The target is an IPExxxVDY family protein from Acetobacteroides, or possibly one domain of it: MGAKKPVSKSLQKVKLVEQPNHTLTLFAICTTENGYRLSWLLNSALSLNLQRQELNFEELPPVISKLDIFAEAQNNGAILLPNKLEPSKFITSKHKQFDYLLVLHQQLTDKDITLIESTLKKIPGIVATIQITELEKKIVEFVNLF

The starting binder is a 94-residue minibinder: SERQVRNMRHGAKDFQDYLKEQVEEAYEESELSEEDREELEEAMREIDEKFDEMDEILDEMAEDGDEKKYFKQALEIWDEAEEIAEDFVDRMRQ

The target's site combines a helical surface (Tyr36, Arg37, Trp40, Leu41, Asn43 and Ser44) with loop residues (Asn34 and Ser47 through Arg52). All mutations are in the binder. The structures and binding effects here are computed, not measured in a laboratory.

## D14N

Is the predicted effect of D14N on affinity positive, negative or null?

Strongly negative, so the starting design stays. The binder's Asp14, in helix 1, lies against the target's Tyr36 and Arg52 and hydrogen-bonds to the Arg52 backbone. Asparagine is similar in shape but neutral, and no reliable complex emerges, suggesting that the charge matters.

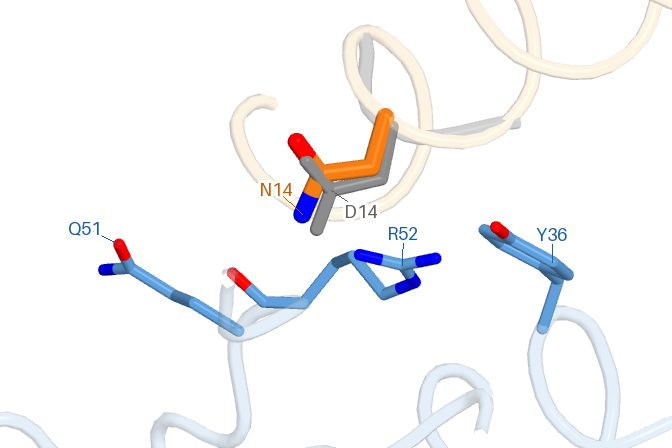
D14N overlaid on the earlier pose, with the old side chain gray, the new one orange and the target's Tyr36, Gln51 and Arg52 blue. The close-ups each come from a single predicted structure, whose polar contacts are dashed; the text counts only contacts that most of the models share.

## Q4M

Is modelled binding gained or reduced with Q4M?

Neither, and the mutation is set aside. Early in helix 1, glutamine only grazes the target's Ser44 and Ser47, and methionine grazes just Ser44. Little seems to depend on either contact.

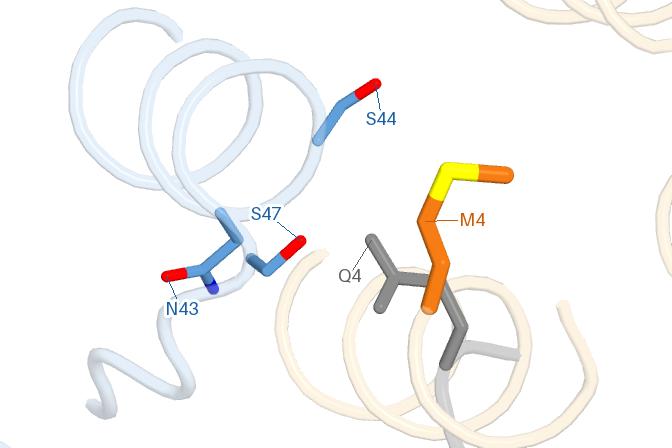
Q4M beside the target's Asn43, Ser44 and Ser47.

## G11R and E82Q

What is the net effect on predicted binding of adding G11R and E82Q?

A large loss, and both are dropped. The binder's Gly11 (helix 1) brushes the target's Trp40, and its Glu82 (helix 3) brushes the target's Asn34. The variant has no dependable pose. Arginine may not fit where glycine sat, but the two effects cannot be separated.

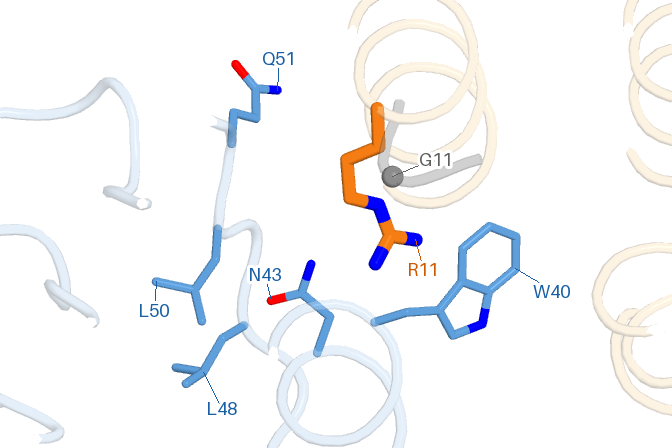
G11R near the target's Trp40, Asn43, Leu48, Leu50 and Gln51.

## A12R

Does A12R hurt predicted binding?

Yes, so alanine stays. Both side chains at this helix 1 position only skim the target's Trp40, and the binder's Asn7 even gains contact with the target's Leu48. The contacts do not explain the loss.

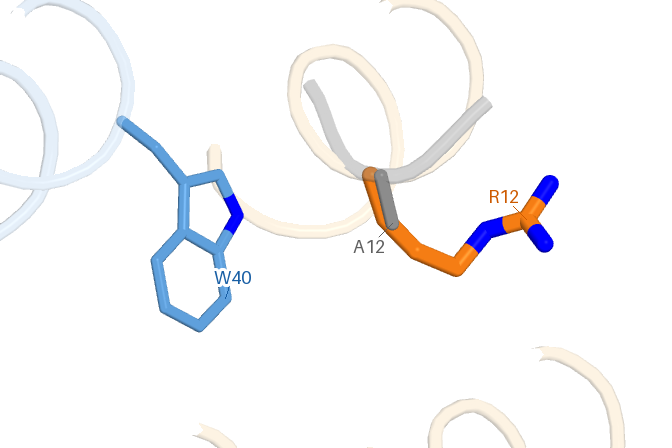
A12R beside the target's Trp40.

## L75E

Does L75E have a positive, negative or null effect on computed affinity?

Positive, making this the best design so far. In helix 3, leucine rests on the target's Trp40. Glutamate keeps that contact and adds a salt bridge to the target's Arg37, which already pairs with the binder's Asp79. The new bridge probably outweighs the contact lost between the binder's Phe71 and the target's Ser44.

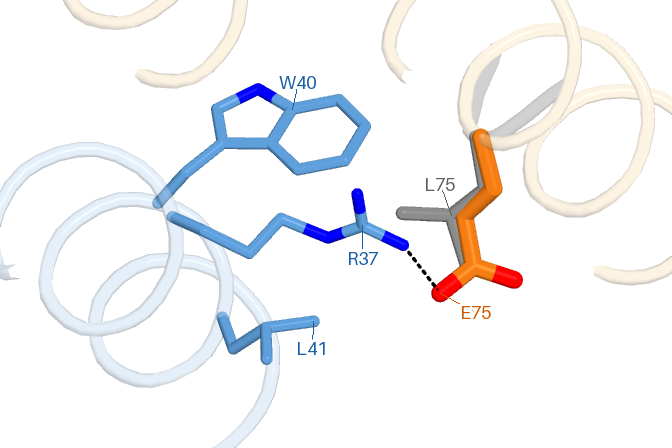
L75E with the target's Arg37, Trp40 and Leu41.

## F15W

Is binding predicted to be gained or reduced with F15W?

Neither, so phenylalanine remains. Both rings pack from helix 1 against the target's Tyr36, and the larger one finds no new partner.

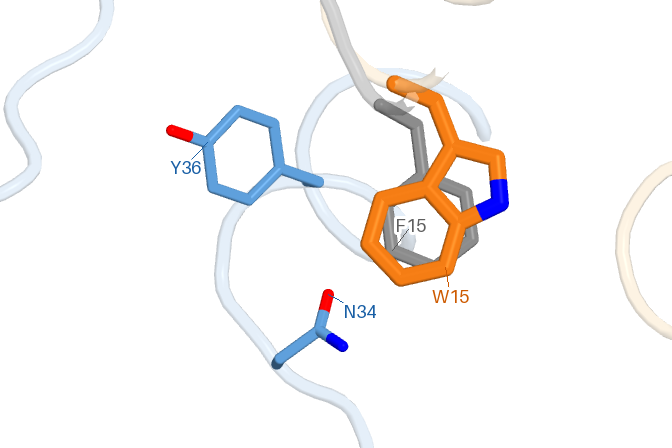
F15W near the target's Asn34 and Tyr36.

## E75D and W78R

What happens to modelled binding when the best design so far receives E75D and W78R?

It falls sharply, with no trustworthy pose, and neither is kept. In helix 3, aspartate shortens the acid that reaches the target's Arg37. Arginine replaces a ring spanning the target's Tyr36, Arg37 and Trp40, bringing positive charge near Arg37. Either could be responsible.

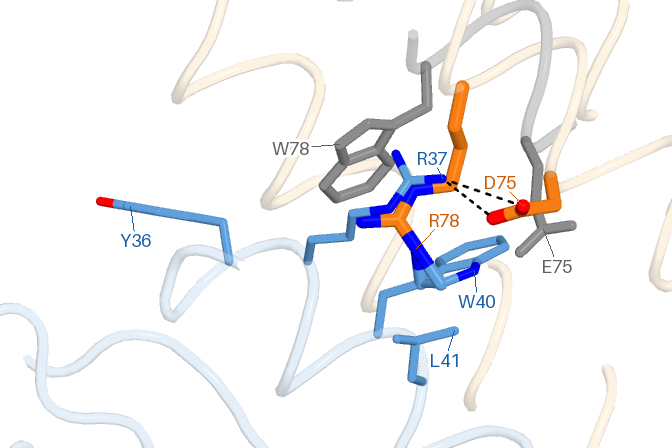
E75D and W78R with the target's Tyr36, Arg37, Trp40 and Leu41.

## D14N and F71N

Do D14N and F71N together hurt predicted binding?

Yes, severely, and both are discarded. The complex is no longer modelled reliably. F71N removes a helix 3 ring from the target's Trp40 and Leu41, but D14N is already very damaging alone, so the cost of F71N is unknown.

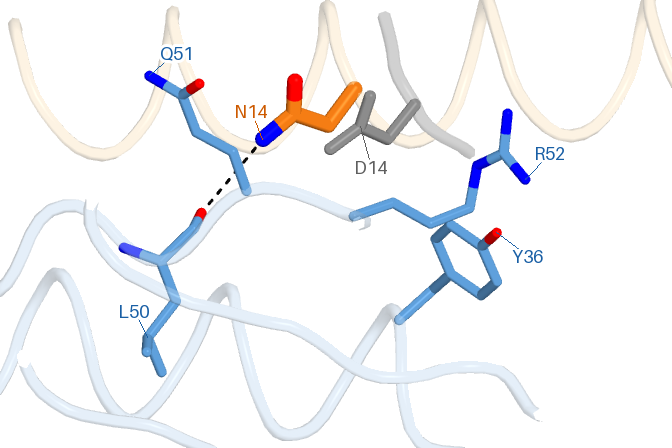
D14N near the target's Tyr36, Leu50, Gln51 and Arg52.

## D14Y

Is the modelled effect of D14Y on affinity positive, negative or null?

Strongly negative, so aspartate stays. A bulky, neutral ring replaces the small acid beside the target's Tyr36 and Arg52, and the pose becomes uncertain. As with asparagine, the missing charge is a plausible cause.

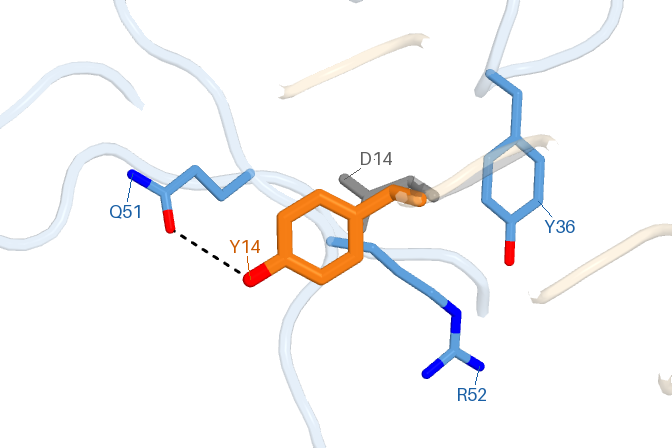
D14Y with the target's Tyr36, Gln51 and Arg52.

## M8W

Is computed binding gained or reduced with M8W?

Reduced, and methionine is retained. The binder's Met8, in helix 1, packs against the target's Trp40 and shares a backbone hydrogen bond with it. Tryptophan preserves both and also reaches the target's Ser44, so lost contacts are not the explanation. The rigid ring may fit awkwardly.

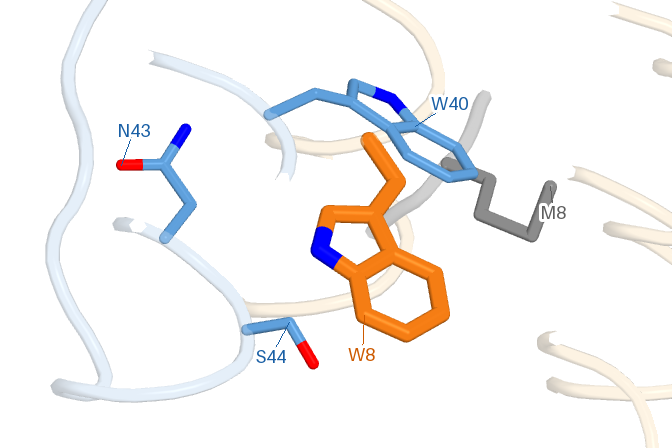
M8W beside the target's Trp40, Asn43 and Ser44.

## F71Y

What is the net effect of F71Y on predicted binding?

A large loss, so phenylalanine stays. Its ring lies on the target's Trp40 and Leu41, and adding just a hydroxyl leaves no credible pose. This nonpolar patch may offer that group neither room nor a hydrogen-bond partner.

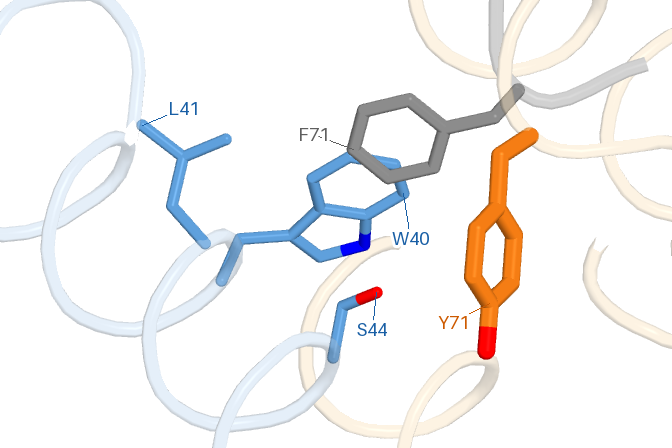
F71Y with the target's Trp40, Leu41 and Ser44.

## D14L

Does D14L hurt modelled binding?

Yes, greatly, and it is rejected, with no reliable pose. Leucine has neither a charge nor a side-chain hydrogen bond to offer the target's Arg52. Polar, aromatic and aliphatic replacements all fare poorly, pointing to a need for the carboxylate.

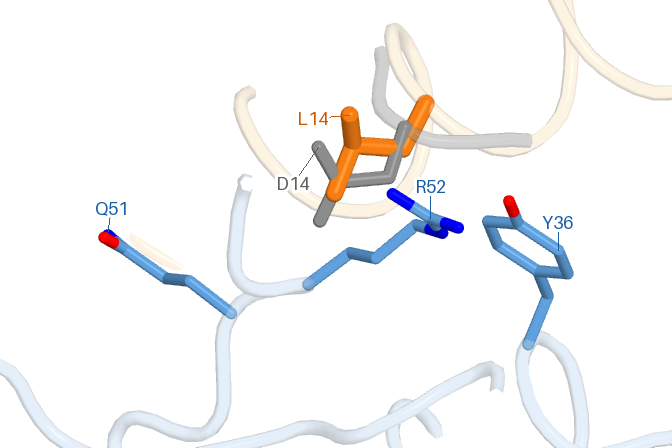
D14L with the target's Tyr36, Gln51 and Arg52.

## H10T

Is the expected effect of H10T on affinity positive, negative or null?

Essentially null, so it is not adopted. The binder's His10, in helix 1, touches and hydrogen-bonds to the target's Gln51. Threonine keeps only the packing, suggesting that this hydrogen bond contributes little.

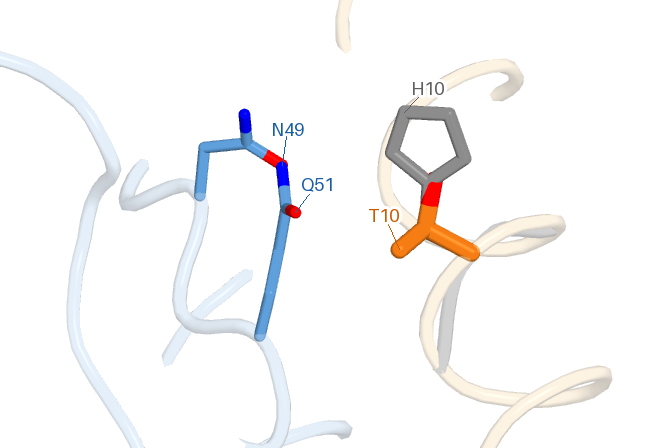
H10T beside the target's Asn49 and Gln51.

## M8F

Is predicted binding gained or reduced with M8F?

Reduced, and methionine again stays. Phenylalanine keeps the packing and backbone hydrogen bond with the target's Trp40. It touches the target's Ser44, as the binder's Phe71 does once more, but the binder's Glu75 loses contact with Trp40. Both aromatic replacements at position 8 seem a poor fit.

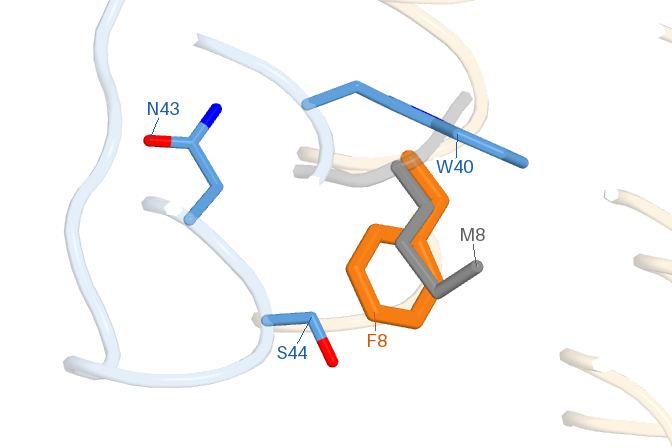
M8F beside the target's Trp40, Asn43 and Ser44.

## Y18T

What net change in computed binding follows from Y18T?

A large loss, so tyrosine is kept. The binder's Tyr18, in helix 1, rests against the target's Tyr36. Threonine is probably too short to replace that ring contact, and the binder's placement becomes uncertain.

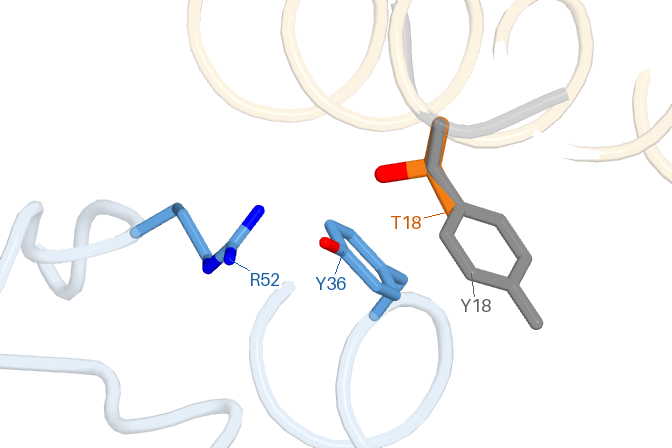
Y18T overlaid on the earlier pose, with the target's Tyr36 and Arg52.

## H10N

Does H10N hurt predicted binding?

No, it helps, and this becomes the best design so far. Asparagine still packs against the target's Gln51, but its hydrogen bond goes to the target's Asn49 instead. Threonine makes no such bond and brings no gain, so the new pairing is the likely benefit.

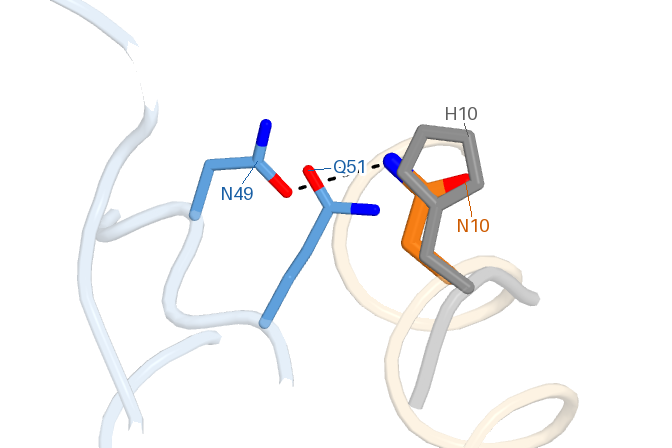
H10N with the target's Asn49 and Gln51.

## Q4K and W78H

Is the combined effect of Q4K and W78H on modelled affinity positive, negative or null?

Strongly negative, with no dependable pose, and both are dropped. In the best design so far, the binder's Gln4 hydrogen-bonds to the backbone of the target's Ser44, and lysine may disrupt this. Histidine offers the target's Tyr36, Arg37 and Trp40 a smaller ring than tryptophan. Losing the binder's Trp78 is a plausible cause, but is not tested alone.

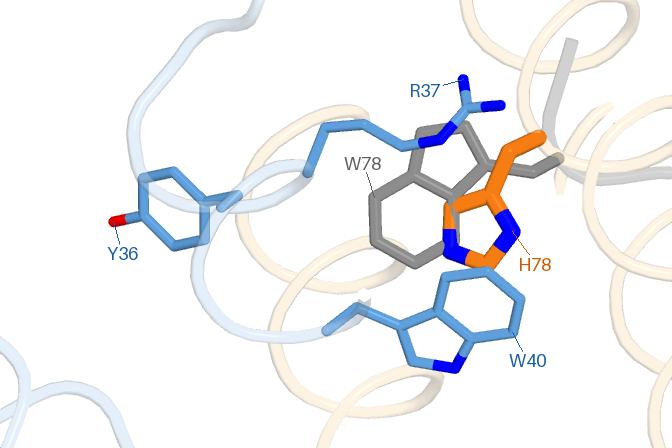
W78H with the target's Tyr36, Arg37 and Trp40.

## M8L and M44R

Is binding expected to be gained or reduced with M8L and M44R?

Gained, and both enter the best design so far. Leucine keeps the backbone hydrogen bond to the target's Trp40 and the packing on Trp40 and Ser44 that methionine now shows. The binder's position 44, in helix 2, has no lasting target contact before or after, and its Gln4 loses the bond to the target's Ser44. These contacts do not explain the gain, and neither mutation can be credited alone.

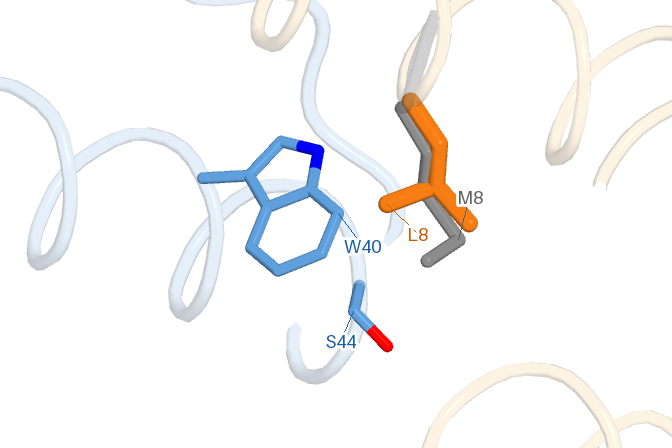
M8L beside the target's Trp40 and Ser44.

## A74Y

What is the net effect on predicted binding when the best design so far receives A74Y?

A large loss, so alanine remains. Its methyl group, in helix 3, sits directly against the target's Trp40. Tyrosine yields no reliable pose, probably because it fills space that Trp40 needs.

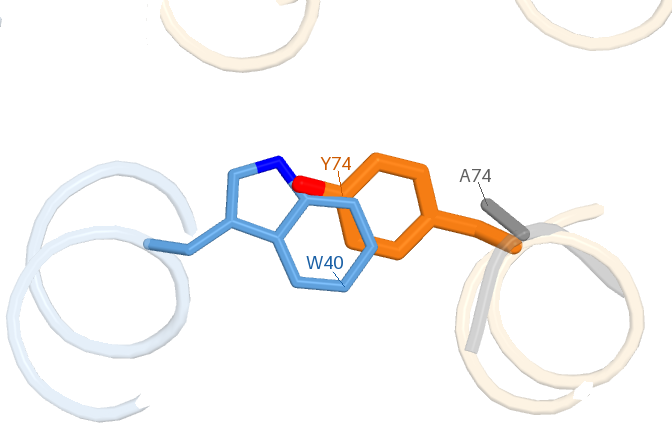
A74Y overlaid on the earlier pose, with the target's Trp40.

## What this target wants

The best design overall carries M8L, H10N, M44R and L75E. It is predicted to bind far better than the start, through a confidently modelled interface.

Its sequence is: SERQVRNLRNGAKDFQDYLKEQVEEAYEESELSEEDREELEEARREIDEKFDEMDEILDEMAEDGDEKKYFKQAEEIWDEAEEIAEDFVDRMRQ

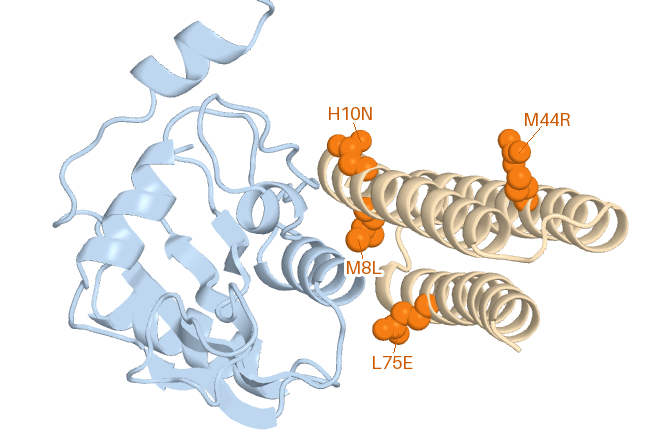
The final complex, with the target pale blue, the binder pale orange and side chains that differ from the start as orange spheres.

The predictions favor a close-fitting, largely nonpolar pocket around the target's Trp40, built from the binder's Leu8, Met54, Phe71, Ala74 and Trp78. They favor aromatic rings against the target's Tyr36: tyrosine at binder position 18, and phenylalanine or tryptophan at 15.

They also favor acids by the target's arginines, with the binder's Asp14 at Arg52 and its Glu75 and Asp79 at Arg37. Along the target's loop, the binder's Asn7 hydrogen-bonds to the Leu48 backbone and its Asn10 to Asn49.

The predictions argue against a neutral residue at binder position 14, aromatics at 8, arginine at 12, a short side chain at 18, an added hydroxyl at 71 and bulk at 74. Keeping the binder's Gly11 and Trp78 also looks prudent, though each is changed only alongside another mutation.